Designing a minibinder for a Micrococcales cupin protein

The target is an (S)-ureidoglycine aminohydrolase cupin domain-containing protein from Micrococcales, possibly just one domain of it.

Target sequence: MNQQHHVAALRPLERDLGERSPKPTAVTDGMLEASDSLWGRAGLDVGYWECTPGRFTATRDGYTEICQILSGRVSIEVEGEAPVTLEAGDTLVMPSGWRGVWTVHETVRKLYVIVDDAPAP

Starting binder sequence: MKTESQKIVLEYLKEAIKEKDKELVRKILKKLAGENSFFRFSINDWVNNMFELVDDEEKKIEILENIMKRLLKIGDYDEVLEEIEN

Predicted starting complex, target first:
């Protein structure tokens, strides 16, 4: 294996992410989520995620997530900080140790990049 | 439809939740998820939610059951059961 090829995903809003399933950490009834990995390796995953309206709690422990909202509208609440509302084109970084609450106002789709914390030198 | 191994692993995990054994729950769920990258990351989040953000035992069990439903397609429940019993 002498050369690595690129991966391209066109028209990300038209992509079928597969069957939606109940979001396990939802605090409101009826939230459904789906995801589809585009590319990954040990310690790294790049893909798409979508979720229907509602609220859920989230943590990031041992990894960082970088994501961009592709469609929909969400608000992010972190204790001690002003809430922020994100729409298509907006970027969110959730570093390792992050905790917060997502409120999905309109079905959201995001591109995500998830990367493990660097191992100690 | 759940197999006998799936039922036994589920009840084992419910008891671990009752005993507040977060690391046992994480260990078992990660073993069921194997090397699936989405689940490897998500299980840390879901277990942290279960033990750190949710106080109601009934809600913790609901979270567990939803997680197990997702893992039914990929987990080797016979292998996990063998480790639990030995």
């Amino acid at each position: 294996m002498n050369q690595q090829h690129h991966v391209a995903a066109l028209r990300p809003l038209e992509r079928d992410l597969g069957e939606r399933s109940p979001k396990p950490t939802a605090v409101t009834d009826g939230m459904l989520e789906a995801s589809d990995s585009l590319w990954g390796r040990a310690g790294l995953d790049v893909g798409y995620w979508e979720c229907t309206p509602g609220r859920f709690t989230a943590t990031r422990d041992g990894y960082t997530e970088i994501c961009q909202i592709l469609s929909g509208r969400v608000s992010i609440e972190v204790e001690g900080e002003a809430p922020v509302t994100l729409e298509a084109g907006d970027t969110l970084v959730m570093p390792s140790g992050w905790r917060g609450v997502w409120t999905v106002h309109e079905t959201v789709r995001k591109l995500y990049v998830i990367v493990d914390d660097a191992p100690a030198p | 439809m759940k197999t006998e191994s799936q039922k036994i692993v589920l009840e084992y995990l419910k008891e671990a939740i009752k005993e507040k054994d977060k690391e046992l729950v994480r260990k078992i769920l990660k073993k069921l998820a194997g090397e699936n990258s989405f689940f490897r990351f998500s299980i840390n989040d879901w277990v942290n939610n279960m033990f750190e953000l949710v106080d109601d035992e009934e809600k913790k069990i609901e979270i567990l059951e939803n997680i197990m439903k997702r893992l039914l397609k990929i987990g080797d429940y016979d292998e996990v059961l063998e480790e639990i019993e030995n």

Every structure and binding outcome here is a computed prediction, not a measurement.

1. What happens when the binder takes N44->T in helix 3 and N66->A in helix 4? The variant is predicted to bind more tightly and becomes the running best. N44 only grazes the target's T59, D61 and Y63, whereas T44 packs against Y63, perhaps helped by its methyl group. A66 rests on the target's P24, as N66 does. The swaps come together, so neither can take the credit alone.

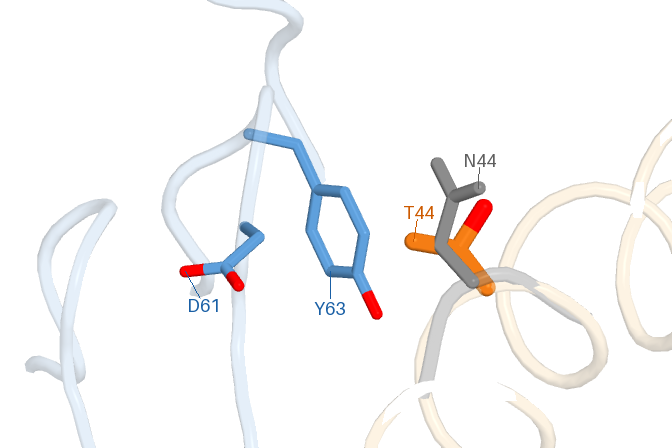
N44->T beside the target's D61 and Y63, with the old side chain gray, the new one orange and target residues blue. Each close-up shows one of several predicted models, with close polar atoms joined by dashes; a bond that most other predictions lack is treated as absent in the text.

2. How does the binder respond to R70->Y in helix 4? It scores about level with the running best, which stays. Arginine forms a salt bridge with the target's E33 and a hydrogen bond to the backbone of P22. Tyrosine gives up both, but hydrogen-bonds to E33, still touches S21 and adds packing on P24. A positive charge seems optional here.

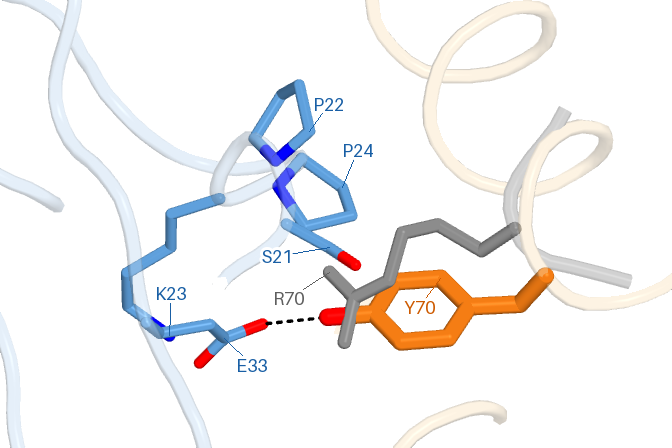
R70->Y with the target's S21, P22, P24 and E33.

3. What does R26->K do in the binder's helix 2? This variant is predicted to bind more weakly and is dropped. R26 has no lasting contact with the target, and lysine merely brushes its D61. Elsewhere, the binder's N48 loses a hydrogen bond to the target's T59, while the binder's F38 and F41 gain packing. These mixed changes do not clearly explain the result.

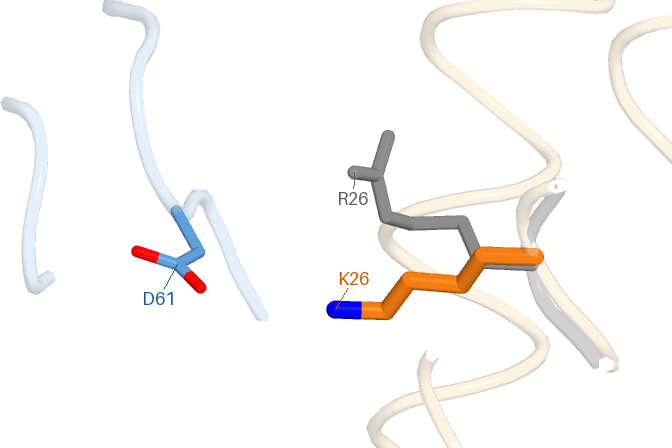
R26->K near the target's D61.

4. How does D45->E, in the binder's helix 3, fare? It scores far below the running best. The binder's aspartate hydrogen-bonds to both the side chain and backbone of the target's T59 and forms a salt bridge with R60. With glutamate, no reliable bound arrangement emerges. The charge is unchanged, so the extra carbon probably puts the carboxylate out of register with these partners.

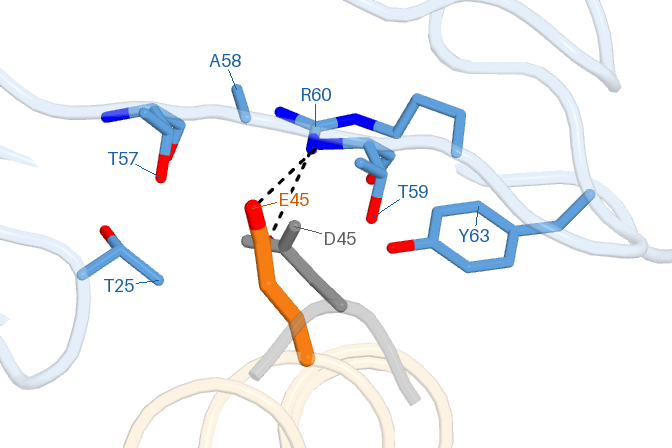
D45->E with the target's A58, T59, R60 and Y63.

5. And D45->S at the same binder position? Predicted binding is much weaker. Serine still hydrogen-bonds to the target's T59, but no longer packs on it and has no charge to pair with R60. The binder's F41, T44 and N48 also lose contacts. Hydrogen bonds to T59 apparently cannot stand in for a well-placed carboxylate.

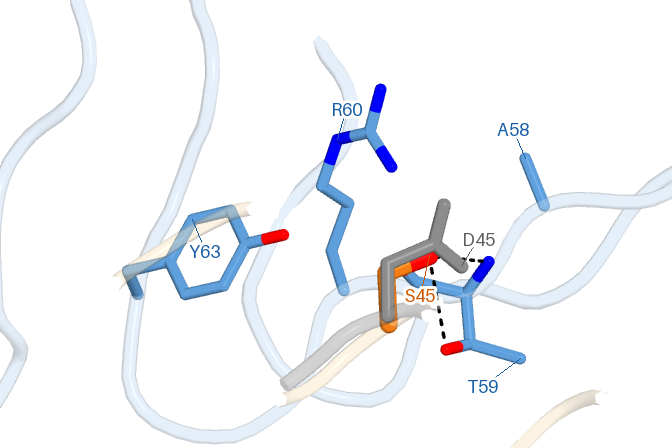
D45->S with the target's A58, T59, R60 and Y63.

6. What comes of pairing I67->V with R70->Q in the binder's helix 4? Predicted binding is essentially unchanged, and neither swap is kept. Valine covers the target's P24 as isoleucine does. Glutamine retains the contact with S21 and the hydrogen bond to the P22 backbone, and replaces the E33 salt bridge with a hydrogen bond. Again, a neutral hydrogen-bond donor seems sufficient at position 70.

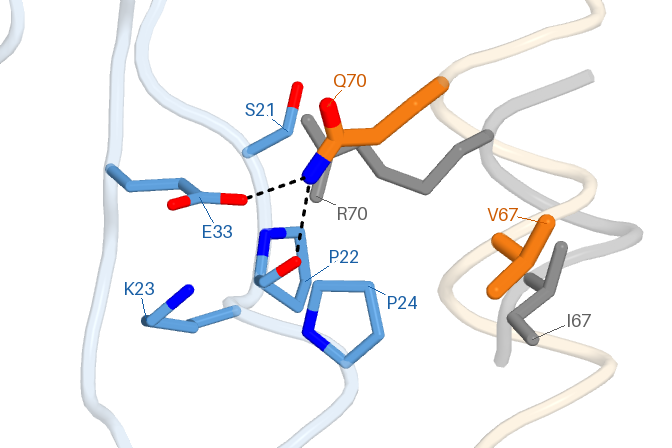
I67->V and R70->Q with the target's S21, P22, P24 and E33.

7. Where does T44->F, in helix 3, leave the binder? The variant scores below the running best. Threonine sits against the target's Y63, while phenylalanine only skims T59, D61 and Y63. The binder's E52 also loses its salt bridge to the target's R99. The large ring may find no room to settle, so added hydrophobic surface does not become useful packing.

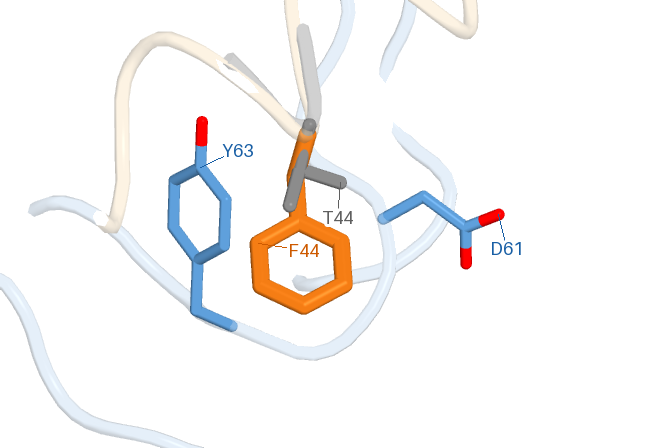
T44->F beside the target's D61 and Y63.

8. What is the effect of L53->T in the binder's helix 3? The score hardly moves, and leucine stays. Leucine leans on the target's T57, which the shorter threonine scarcely reaches. That contact seems to contribute little.

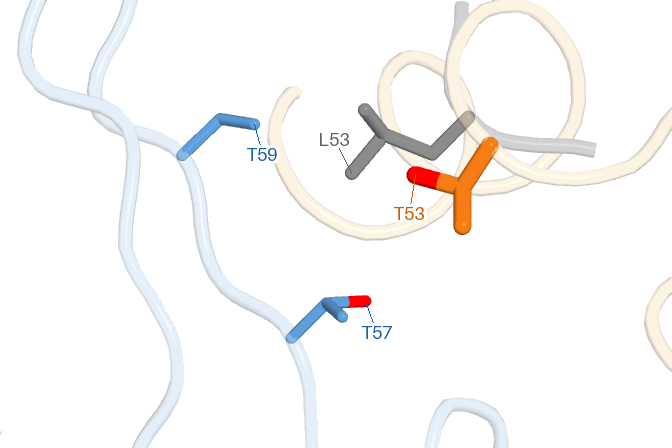
L53->T near the target's T57 and T59.

9. What about E65->D in the binder's helix 4? It scores on a par with the running best and is not adopted. Neither acid makes steady contact with the target, so shortening the side chain leaves the interface much as it is.

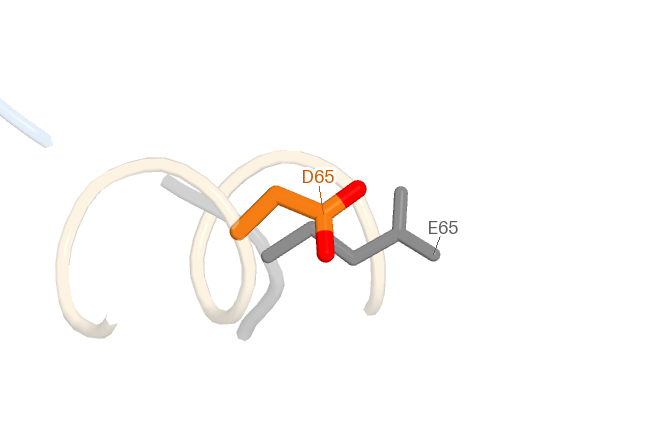
E65->D, with no target residue close enough to be drawn.

10. How does the binder do with D45->A in helix 3? It is predicted to bind far more weakly, and its position on the target becomes uncertain. Alanine's methyl group can supply neither the hydrogen bonds to the target's T59 nor the salt bridge to R60. Alanine generally suits helices, so the missing polar contacts are the likelier cause.

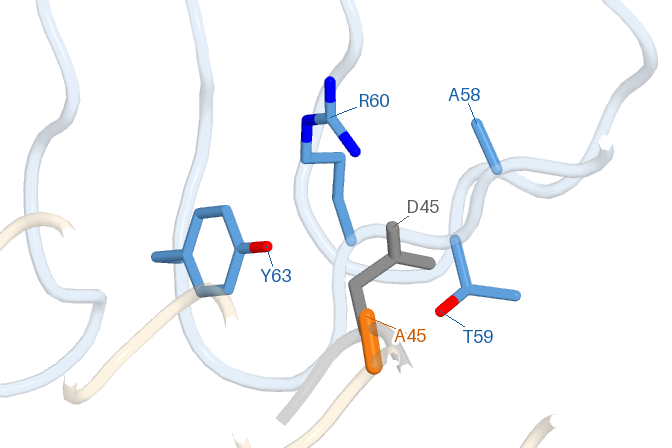
D45->A with the target's A58, T59, R60 and Y63.

11. What follows from L53->F in helix 3 together with K73->Q in a binder loop? The pair scores about the same as the running best and is set aside. Phenylalanine keeps leucine's contact with the target's T57 and extends to T59, while neither residue at position 73 engages the target steadily. Taken with the threonine variant, this suggests that position 53 tolerates a range of sizes.

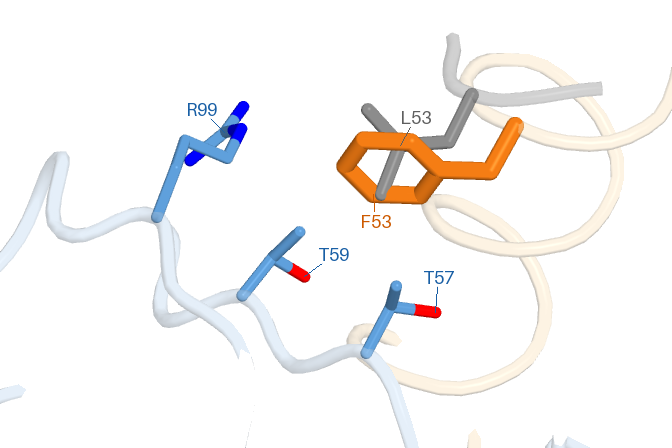
L53->F with the target's T57, T59 and R99.

12. What does D45->Y in helix 3 mean for the binder? Its score falls far below the running best, and no trustworthy complex is predicted. Tyrosine can hydrogen-bond, but its hydroxyl is neutral and sits at the far end of a bulky ring. It probably cannot reproduce the short aspartate's hold on the target's T59 and R60.

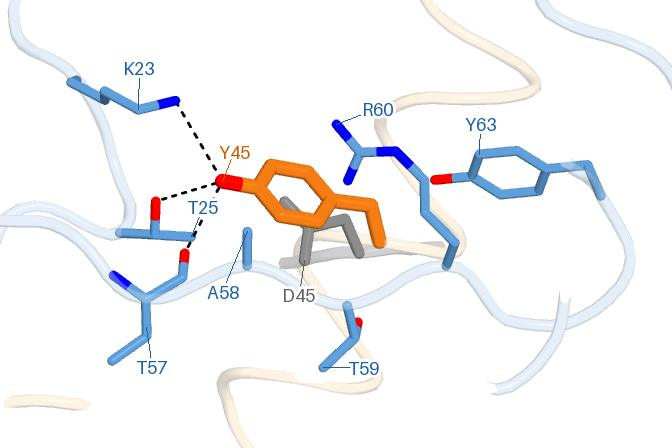
D45->Y with the target's T57, A58, T59, R60 and Y63.

13. How do D45->W and W46->L, neighbors in the binder's helix 3, work together? The variant is predicted to bind much more weakly and has no dependable placement. The swaps remove both the aspartate that holds the target's T59 and R60 and the tryptophan that lies on P24 and T25. Losing the aspartate could be enough, so this says little about leucine at position 46.

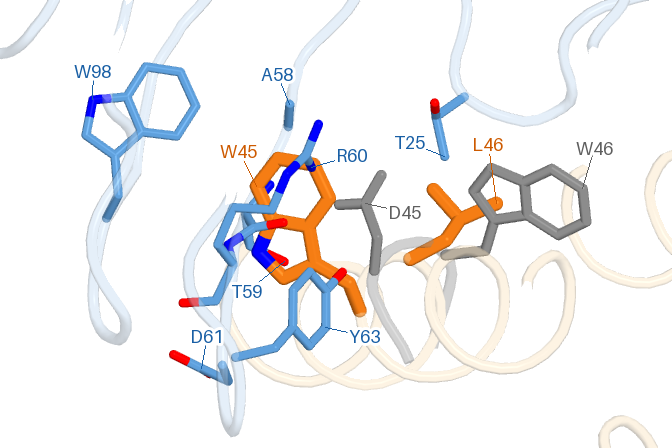
D45->W and W46->L, laid onto the earlier design's pose, with the target's T25, T59, R60 and Y63.

14. What if the binder's D45->E comes with N48->G, also in helix 3? This variant scores far below the running best. Glutamate now touches the target's A58 and T59 and hydrogen-bonds to the T59 backbone, but misses the R60 salt bridge. Glycine forfeits asparagine's hydrogen bonds to T59 and D61 and may loosen the helix. Since glutamate alone also scores far lower, glycine's share is unclear.

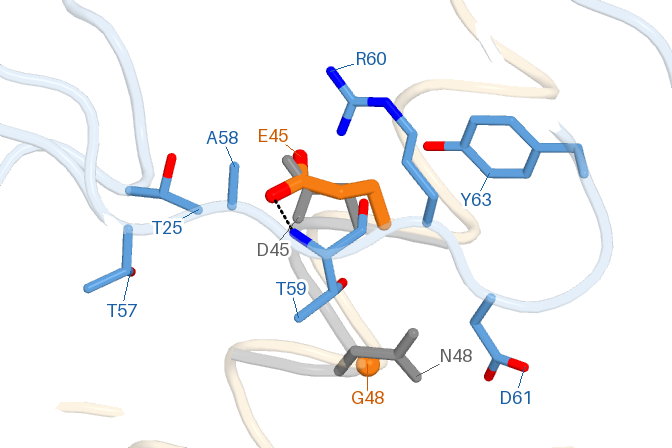
D45->E and N48->G with the target's A58, T59, R60 and D61.

15. How does F41->L, in the binder's helix 3, turn out? Predicted binding is far weaker, with no convincing docked structure. Phenylalanine nestles among the target's D45, Y63 and I114, and its backbone hydrogen-bonds to Y63. Leucine is hydrophobic too, but smaller and branched, so the site probably needs a broad, flat ring.

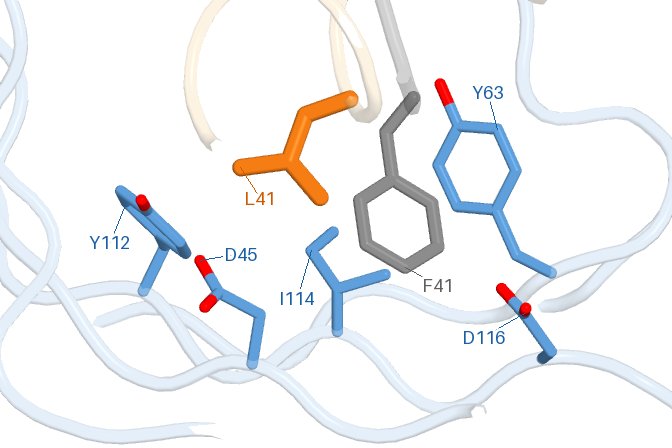
F41->L among the target's D45, Y63, I114 and D116.

16. What does N49->H bring to the binder's helix 3? The variant is predicted to bind more tightly and takes over as the running best. Histidine keeps asparagine's packing on the target's T25 and hydrogen bond to T57, though not its packing on T57. Elsewhere, the binder's F41 gains contact with the target's G43, while the binder's T44 and N48 lose some packing. A ring that still hydrogen-bonds may fit better, but the contacts give no clear reason.

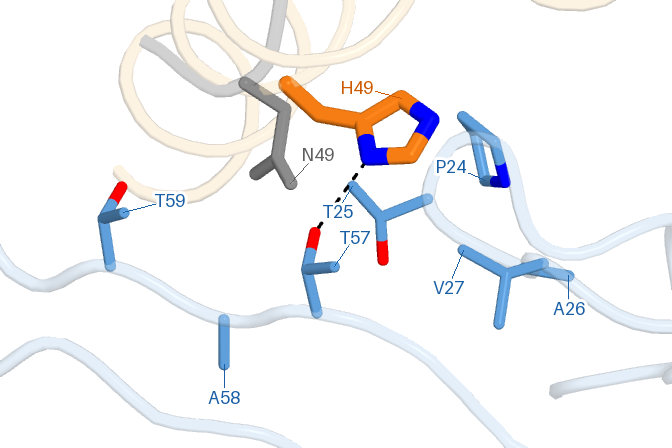
N49->H with the target's T25, A26, T57 and T59.

17. And how does the binder take F41->Y in helix 3? It scores about even with the running best, so phenylalanine remains. Tyrosine preserves the packing on the target's Y63, I114 and D116 and the backbone hydrogen bond to Y63. It adds a hydrogen bond to D116 but loses touch with the target's G43 and D45. Set beside leucine, this points to the aromatic ring as what matters.

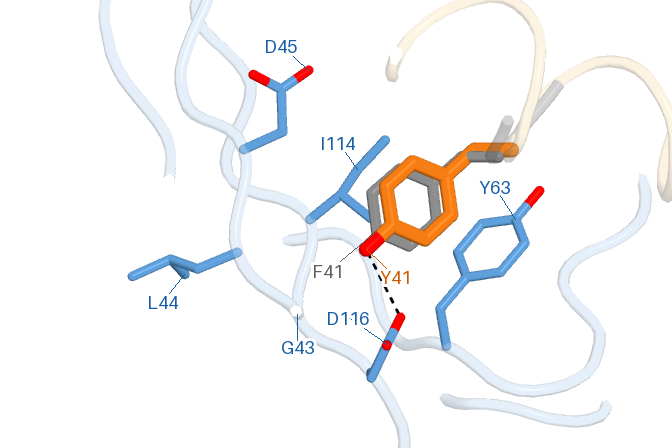
F41->Y among the target's G43, D45, Y63, I114 and D116.

18. What results from S37->Q in the binder's helix 3? The variant scores above the running best and replaces it. Serine touches only the target's D45. Glutamine also reaches the target's R41 and A42 and hydrogen-bonds to the backbone of G43. Its longer side chain probably helps by bringing an amide to this loop, although the binder's W46 and R70 each lose a contact.

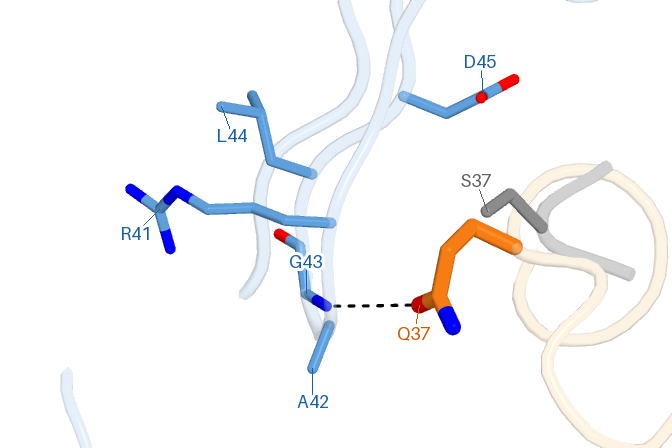
S37->Q with the target's R41, A42, G43 and D45.

The best design overall carries N44->T, N66->A, N49->H and S37->Q. It is predicted to bind far more tightly than the starting binder, with a confidently modelled interface.

Final binder sequence: MKTESQKIVLEYLKEAIKEKDKELVRKILKKLAGENQFFRFSITDWVNHMFELVDDEEKKIEILEAIMKRLLKIGDYDEVLEEIEN

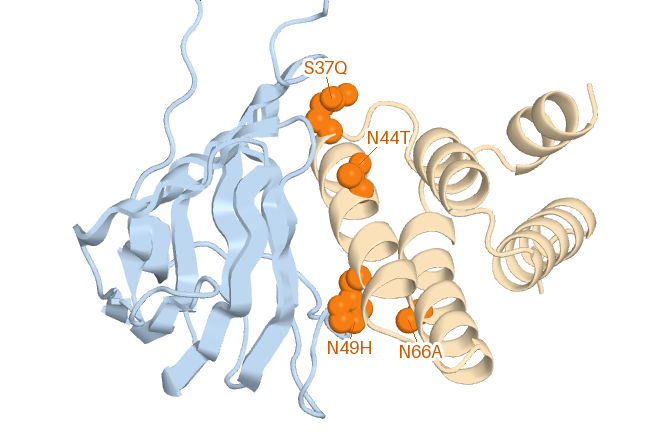
The whole final complex, with the target pale blue, the binder pale orange and the side chains that differ from the start as orange spheres.

The predictions favor a binder anchored by two positions in helix 3. Position 45 needs aspartate, whose short, charged side chain meets the target's T59 and R60; every replacement tried scores far lower, even glutamate. Position 41 needs an aromatic ring, phenylalanine or tyrosine, against the target's Y63, I114 and D116.

Around these anchors, the predictions favor glutamine at 37 for the target's G43 loop, histidine at 49 for T25 and T57, and threonine at 44 paired with alanine at 66. The binder's F38, W46, N48 and E52 also line the interface, but none is swapped alone, so their importance is uncertain. Helix 4 lays hydrophobic side chains on the target's P24 and offers a hydrogen-bond donor at 70 to E33, with little preference among those tried. Position 53 is similarly forgiving. The binder swaps to avoid are those that replace the aspartate at 45 or put leucine at 41 and, less severely, phenylalanine at 44 or lysine at 26.